# Side-chain changes in a minibinder against a YCII-related protein

The starting design is a 65-residue, three-helix minibinder that lies against a bacterial YCII-related domain-containing protein.

Target sequence: MRYLCLIYGTDAQTSHFSAQDMDRYIHEHLDYDAHLQALGKLVAAEALQPAGTAVTVRMRNDKLSVTDGPFVETSEQLGGFYVVKADSDEEALQLAAGIPSARFSSIEVRKAFSISDSGDQGSGP

Starting design: QSLFKNGEGSRRLRFALAVLMRFPKLIKKLFKSEEEIKKMLEKSFPKASPEEIEEVAKELAKLLN

Predicted starting complex, target first:
């Protein structure tokens, strides 16, 4: 089963970071990604560019509209995501809790529909 | 988009770029120049090529403006 883990945070949560803190933050995530990959539980993971660089695309009555910025403006902004394989909701929460930024950011965990469940070949990314 | 396609070192540096770009105020606080950013990247990613480090440092230095 696949779960989406959305990482939300604010600048204030890291405003006190030293260069060493930021280096540790980055490498902890890289190590966790490798750990999940070695377990065969990592489907995808990306850190995203700032929400201010986003654009919102709409198509209405065959007319394209492109607006600068994210669709949803919130105090916490989307900074990255994981897509993980887990055998249960409980395991998915444990995998999300292991994401290093879970210590000070918010991780939204949402189960994907298992349309391709019969297609789970298990051979890698 | 496809700035980095080579090896594990390139992937790790691409991740660092994406993460650091999320924290422009912190980058301004921690670094005063592109050269300081470049030195940090060289220390943190010793397997990355000089060309990749220079490209990432240049991109991050845009946050200093």
């Amino acid at each position: 089963m696949r779960y989406l883990c959305l990482i939300y945070g604010t600048d204030a949560q890291t405003s006190h970071f030293s260069a060493q803190d930021m280096d540790r933050y980055i490498h902890e995530h890289l190590d966790y990604d490798a750990h999940l990959q070695a377990l065969g539980k990592l489907v995808a993971a990306e850190a995203l560019q700032p929400a201010g660089t986003a654009v919102t695309v709409r198509m209405r009555n065959d007319k394209l509209s492109v607006t600068d910025g994210p669709f949803v403006e919130t105090s916490e902004q989307l900074g990255g995501f994981y897509v993980v394989k887990a055998d249960s909701d409980e395991e998915a929460l444990q995998l999300a809790a292991g994401i290093p930024s879970a210590r000070f950011s918010s991780i939204e965990v949402r189960k994907a529909f298992s349309i391709s469940d019969s297609g789970d070949q298990g051979s890698g990314p | 988009q496809s700035l980095f396609k080579n090896g594990e070192g390139s992937r790790r540096l691409r991740f660092a770029l994406a993460v650091l770009m999320r924290f422009p105020k912190l980058i301004k606080k921690l670094f005063k120049s592109e050269e300081e950013i470049k030195k940090m990247l060289e220390k943190s990613f010793p397997k990355a090529s000089p060309e990749e480090i220079e490209e990432v440092a240049k991109e991050l230095a845009k946050l200093l403006n």

Helix 1 supplies much of the interface. Its R12, F15, A16, V19 and L20 follow the helical surface formed by target M22, Y25, I26, H29 and L30, while R22 reaches target L48 and G79. Binder F23 rests against target T14 and M22, helix 2 meets the loop containing target S15, F17 and S18, and binder S44 and F45 engage target D23 and H27.

All structures and effects described here are computational predictions, untested by experiment. Each variant is compared with the parent sequence, the best design up to that point. Residues belong to the binder unless labelled as the target's.

## 1. I27V

Once I27V is made, the predicted interaction with the target is strengthened. This helix 2 position has no lasting target contact with either side chain. Elsewhere, R12 and S44 gain hydrogen bonds to target H27, so the smaller residue may act indirectly, by adjusting how the helices sit. I27V is carried forward.

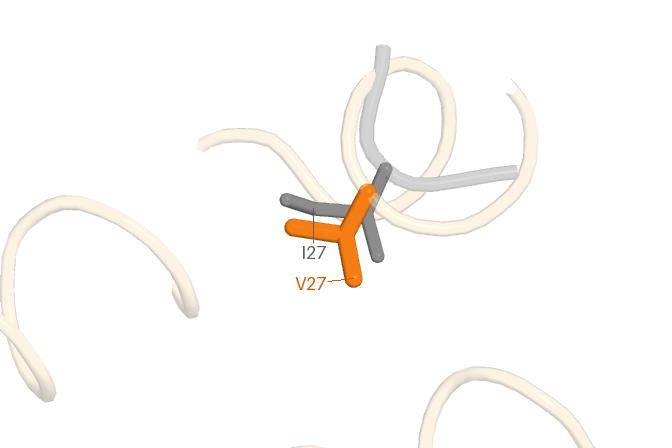
I27V, with the old side chain gray and the new one orange; target residues, otherwise blue, are too distant to appear. The close-ups each come from a single predicted structure, whose polar contacts are dashed; the text counts only contacts that most of the models share.

## 2. R22Q+V27M+L30F

Bearing R22Q+V27M+L30F, the binder is predicted to bind less strongly. Position 22 exchanges a salt bridge with target D11 for hydrogen bonds to the backbone of target L48 and G79. F30 keeps leucine's contacts and adds target M22, while M27 stays off the interface. The contacts do not single out a harmful mutation, and the parent sequence stands.

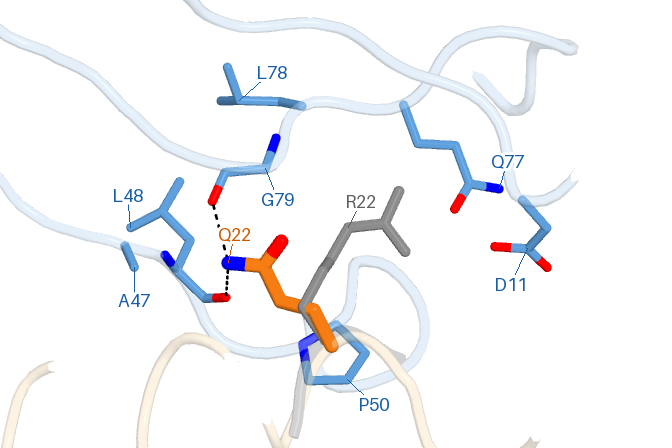
R22Q among target D11, L48 and G79.

## 3. V19A+R22W+L26I

The V19A+R22W+L26I variant is modelled as engaging the target far less strongly than the parent sequence, and is discarded. No reliable bound arrangement emerges, so only the old contacts offer clues. Alanine shortens the side chain that lay against target Y25 and I26, tryptophan cannot form the salt bridge to target D11, and isoleucine changes the shape presented to target F17 and M22. Any of these could contribute.

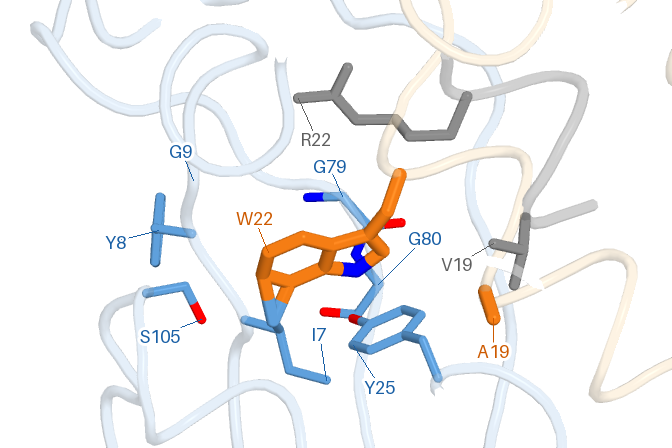
R22W and V19A, with target G9, Y25 and G79.

## 4. Q1S+A16G+R22Q

If Q1S+A16G+R22Q is made, the binder is expected to bind better. Position 1 has no persistent target contact, and G16 only grazes target I26, where alanine had packed. Q22 again trades the salt bridge for bonds to the backbone of target L48 and G79, natural partners for an amide. The two hydrogen bonds gained in variant 1 disappear.

All three mutations are kept. R22Q has now appeared in both a gain and a loss, which shows why a combined result cannot be assigned to one mutation.

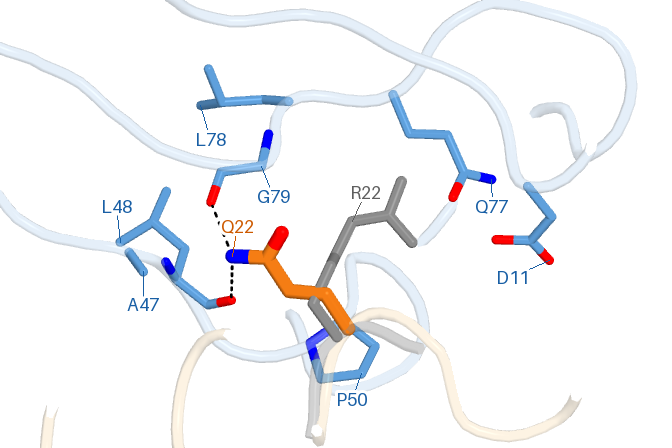
R22Q, with target D11, L48, P50 and G79 nearby.

## 5. M40F

Predicted binding under M40F is improved. Methionine at this helix 3 position has no steady partner on the target, whereas phenylalanine lies against target A19 and D23. The broad, rigid ring plausibly covers surface that the flexible chain left unused. M40F joins the parent sequence.

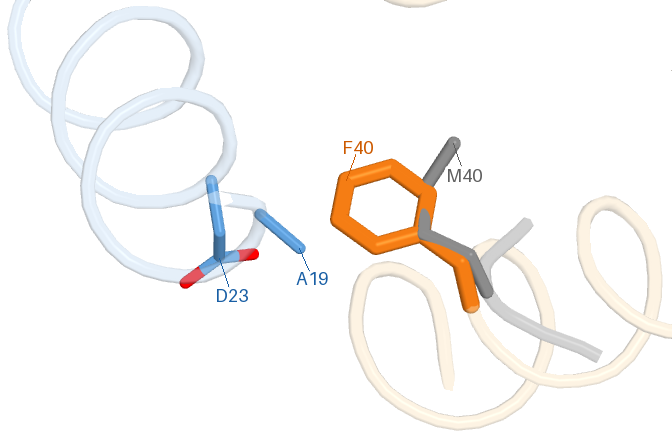
M40F beside target A19 and D23.

## 6. G9A+F23N+K47E

For G9A+F23N+K47E, the computed effect on binding is favorable. In the loop after helix 1, N23 still touches target M22 but replaces the ring's packing against target T14 with a hydrogen bond. L20 loses contact with target I26. An amide suits a threonine neighbor, although positions 9 and 47, both off the interface, could contribute indirectly. All three mutations are retained.

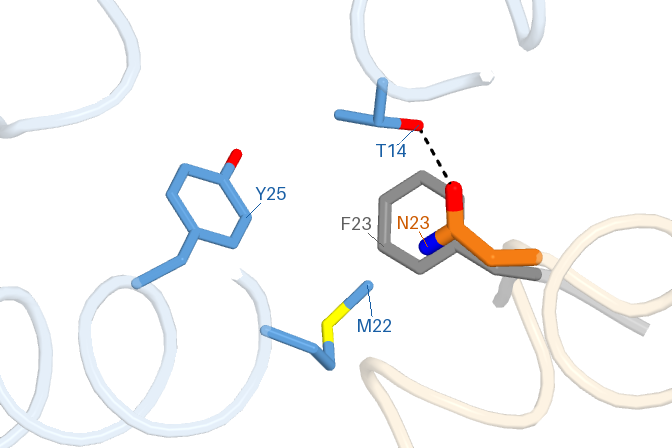
F23N with target T14, M22 and Y25.

## 7. L26E

Once L26E is made, the modelled interaction is undermined. Leucine on helix 2 rests against target F17, whereas glutamate lies against target T14, S15 and M22. The likely cost is the exchange of a nonpolar contact for a carboxylate with no charged partner. L26 stays.

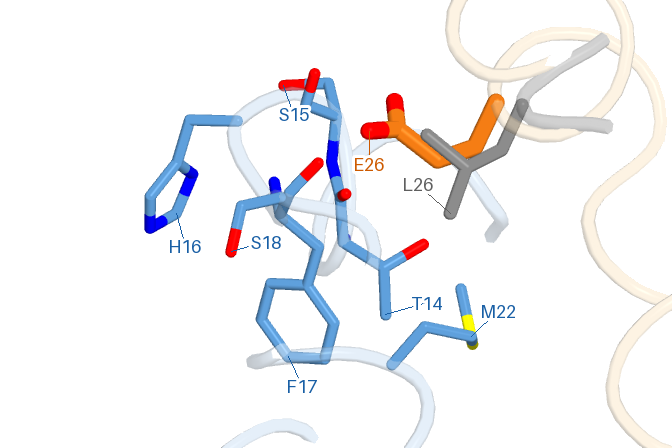
L26E near target T14, S15, F17 and M22.

## 8. L3A

Bearing L3A, the binder has about the same predicted binding strength. Neither residue at this early helix 1 position makes sustained contact with the target, consistent with the neutral result. The mutation is not adopted.

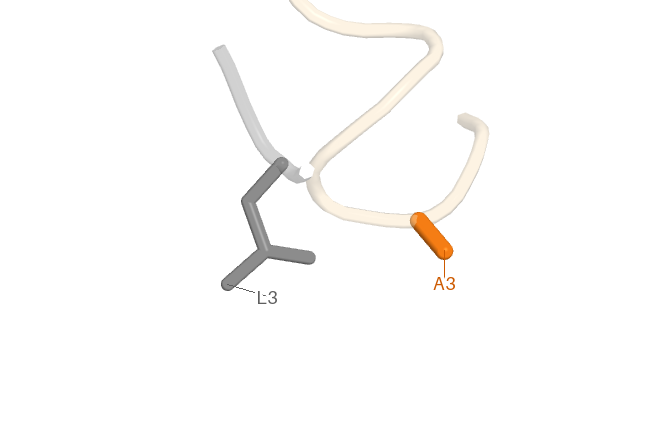
L3A, with the old binder superimposed on the new pose and no target residue near enough to show.

## 9. N23L

The N23L variant is predicted to engage the target less strongly than the parent sequence. Leucine is similar in size and still touches target M22, but its side chain cannot hydrogen-bond to target T14. This single change suggests that the polar contact matters, and N23 is kept.

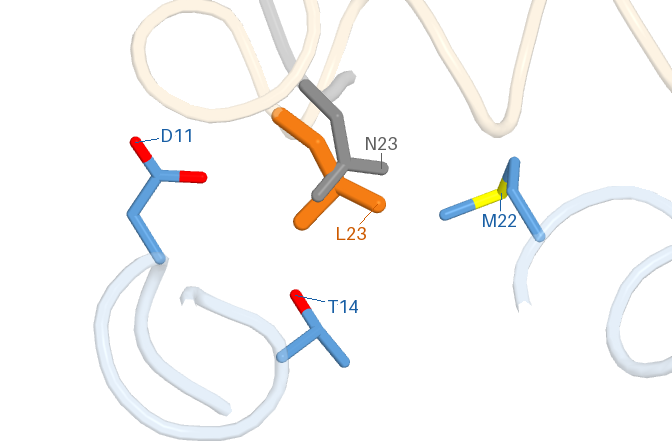
N23L with target D11, T14 and M22.

## 10. V19E+Q22Y+L26Q

If V19E+Q22Y+L26Q is made, the binder is expected to bind far worse. E19 loses valine's contact with target Y25. Y22 bonds to the backbone of target G9 instead of target L48 and G79. Q26 replaces packing against target F17 with bonds to the backbone of target S15 and F17, while K29 loses its own bond to target S15. The new hydrogen bonds apparently fail to repay these losses, and the set is dropped.

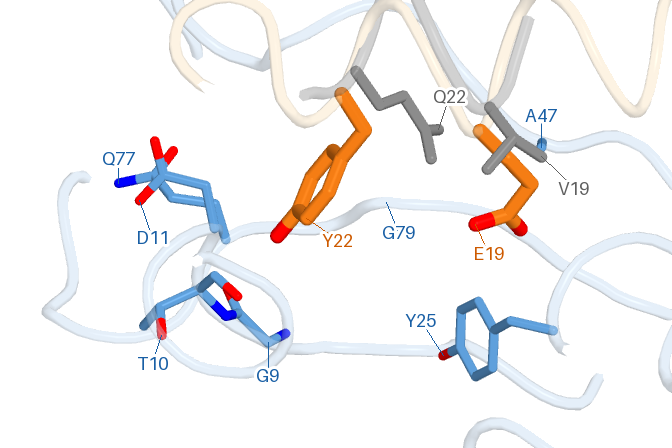
Q22Y and V19E among target G9, Y25, A47 and G79.

## 11. L30S

Modelled binding under L30S is impaired. Leucine on helix 2 covers target S18 and A19, but the short serine scarcely reaches the latter, and L20 loses target M22. The lost packing seems to outweigh gains elsewhere, including a salt bridge from R11 to target D33. L30 remains.

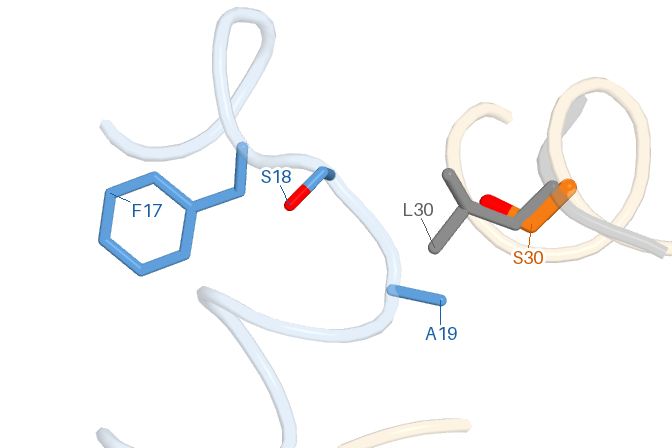
L30S beside target F17, S18 and A19.

## 12. Q22F

For Q22F, the predicted effect on binding is unfavorable. The ring touches target G9, T10, Q77 and G79 but cannot reproduce glutamine's hydrogen bonds to the target backbone. This site appears to reward those bonds more than added nonpolar surface, and Q22 stays.

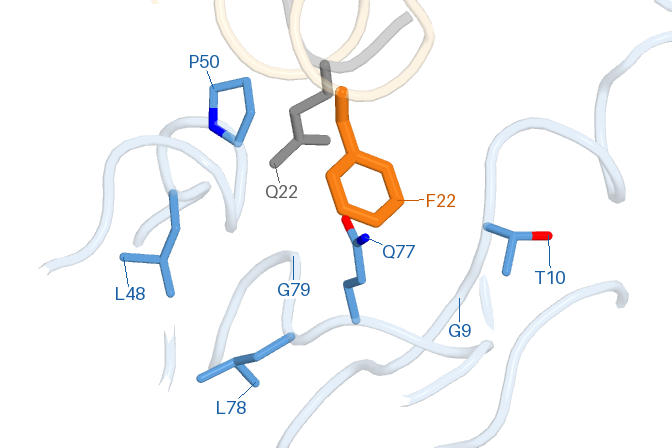
Q22F among target G9, T10, L48, Q77 and G79.

## 13. L26Y+K29Q+S44R

Once L26Y+K29Q+S44R is made, the computed interaction is severely undermined. The binder cannot be placed with confidence, so its new contacts are unknown. In the parent sequence, L26 meets target F17, K29 bonds to the backbone of target S15, and S44 bonds to target D23 and H27. Bulkier residues at 26 and 44 may not fit, but the effects cannot be separated. None is kept.

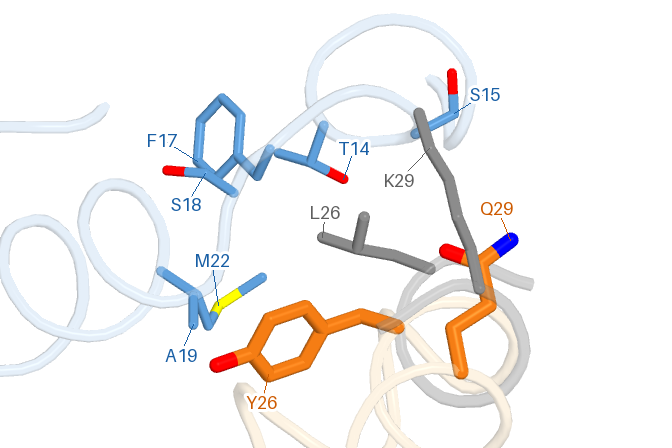
L26Y and K29Q with target T14, S15, F17 and M22.

## 14. S44H

Bearing S44H, the binder is predicted to bind much less strongly. Serine on helix 3 hydrogen-bonds to target D23 and, through its own backbone, to target H27. Histidine keeps a bond to target D23 and packs against it, but the backbone bond is lost. The ring probably prevents the close approach that serine allows. S44 is retained.

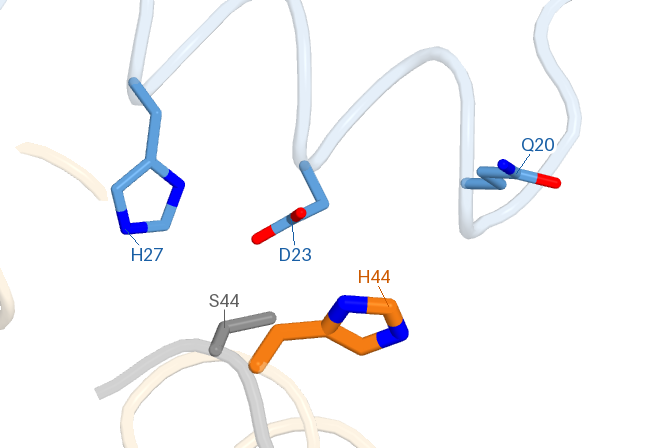
S44H near target Q20, D23 and H27.

## 15. Q22V

The Q22V variant is modelled as engaging the target far less strongly than the parent sequence. Valine only brushes target D11, L48 and G79, and glutamine's hydrogen bonds vanish. F15 also loses target I26, and F45 loses target H27, suggesting that position 22 helps seat the wider interface. The mutation is rejected.

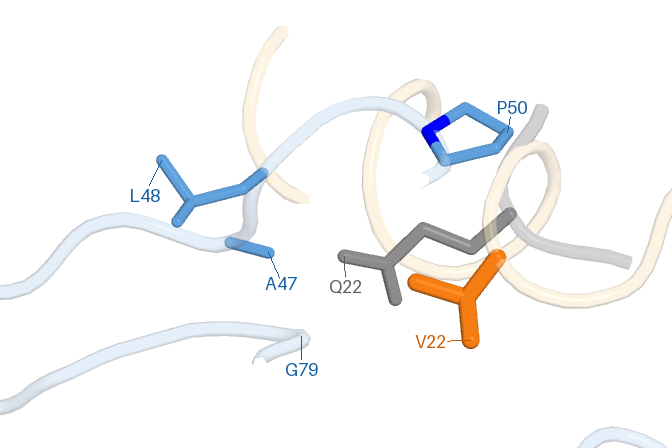
Q22V with target A47, L48, P50 and G79.

## 16. V19E

If V19E is made, the binder is expected to bind worse. Valine on helix 1 sits against target Y25 and I26, and glutamate keeps only the latter. N23 also loses target M22. A charge is probably costly on this largely nonpolar patch, which may explain part of the loss in variant 10. V19 stays.

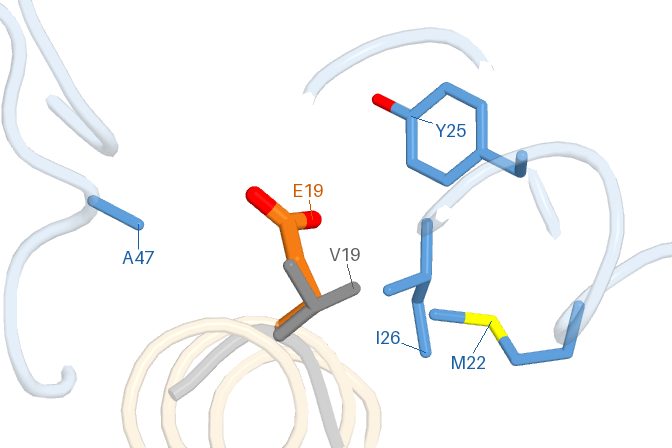
V19E beside target M22, Y25, I26 and A47.

## 17. L20M

Predicted binding under L20M is essentially preserved. Both hydrophobic side chains reach from helix 1 to target M22, which gains a contact with F40 and loses one with N23. Either residue seems adequate here, and the parent sequence keeps leucine.

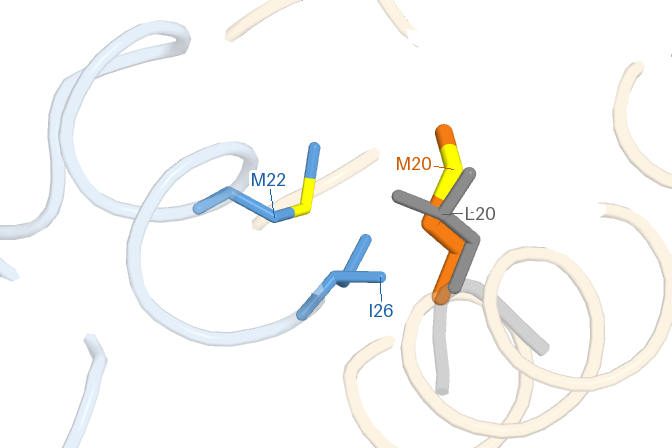
L20M with target M22 and I26.

## 18. V19E+L20M+K29S

For V19E+L20M+K29S, the computed effect on binding is unfavorable. E19 again loses target Y25, M20 touches target I26 as well as target M22, and S29 gives up lysine's bond to the backbone of target S15. The single mutations point to V19E as a likely cause, while the share due to K29S is unresolved. The parent sequence is unchanged.

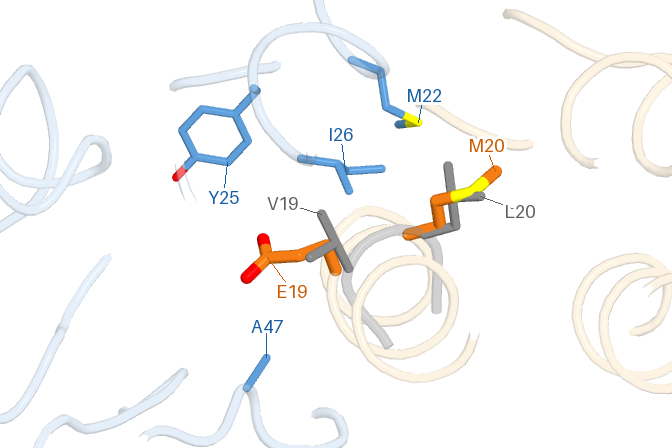
V19E and L20M near target M22, Y25 and I26.

## 19. F45L

Once F45L is made, the predicted interaction is greatly undermined. Phenylalanine, in the loop after helix 3, lies against target I26 and H27, whereas leucine only skims target H27 and L30. Hydrophobicity alone appears insufficient without the ring's reach and flat face. F45 is kept.

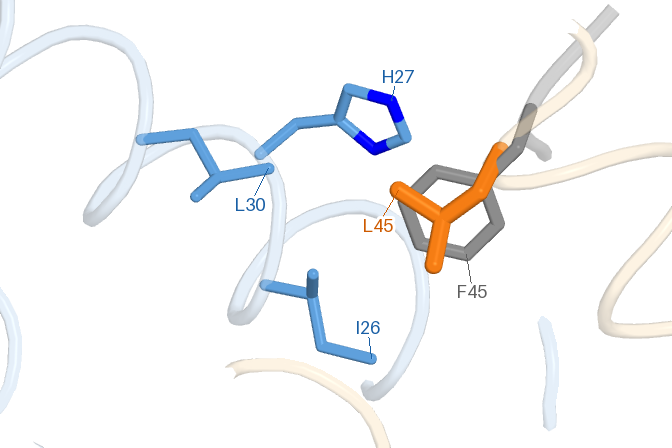
F45L beside target I26, H27 and L30.

## The resulting design

The best design is variant 6, which carries Q1S+G9A+A16G+R22Q+F23N+I27V+M40F+K47E. It is predicted to bind far better than the starting design, and its interface is modelled with confidence.

Final sequence: SSLFKNGEASRRLRFGLAVLMQNPKLVKKLFKSEEEIKKFLEKSFPEASPEEIEEVAKELAKLLN

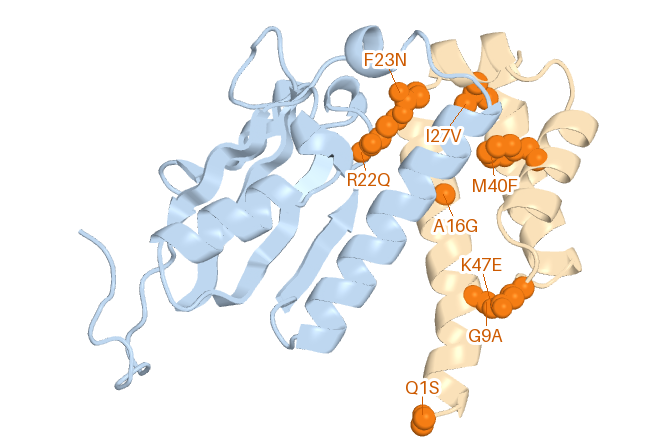
The final complex, with the target pale blue, the binder pale orange and side chains that differ from the start as orange spheres.

## What this target wants from a binder

The predictions favor nonpolar packing along the target helix. F15 and V19 cover the region around target I26, and either leucine or methionine at 20 meets target M22. Phenylalanine is preferred at 40, against target A19 and D23, and at 45, against target I26 and H27. Leucines at 26 and 30 extend the packing over target F17, S18 and A19.

Around this surface, they favor well-placed hydrogen bonds: glutamine at 22 for the backbone of target L48 and G79, asparagine at 23 for target T14, and a small serine at 44 for target D23 and H27. K29 bonds to the backbone of target S15, although no variant isolates its value.

The changes to avoid, by these predictions, are glutamate at 19 or 26, nonpolar replacements for Q22 or N23, bulk at 44, and smaller side chains at 30 or 45.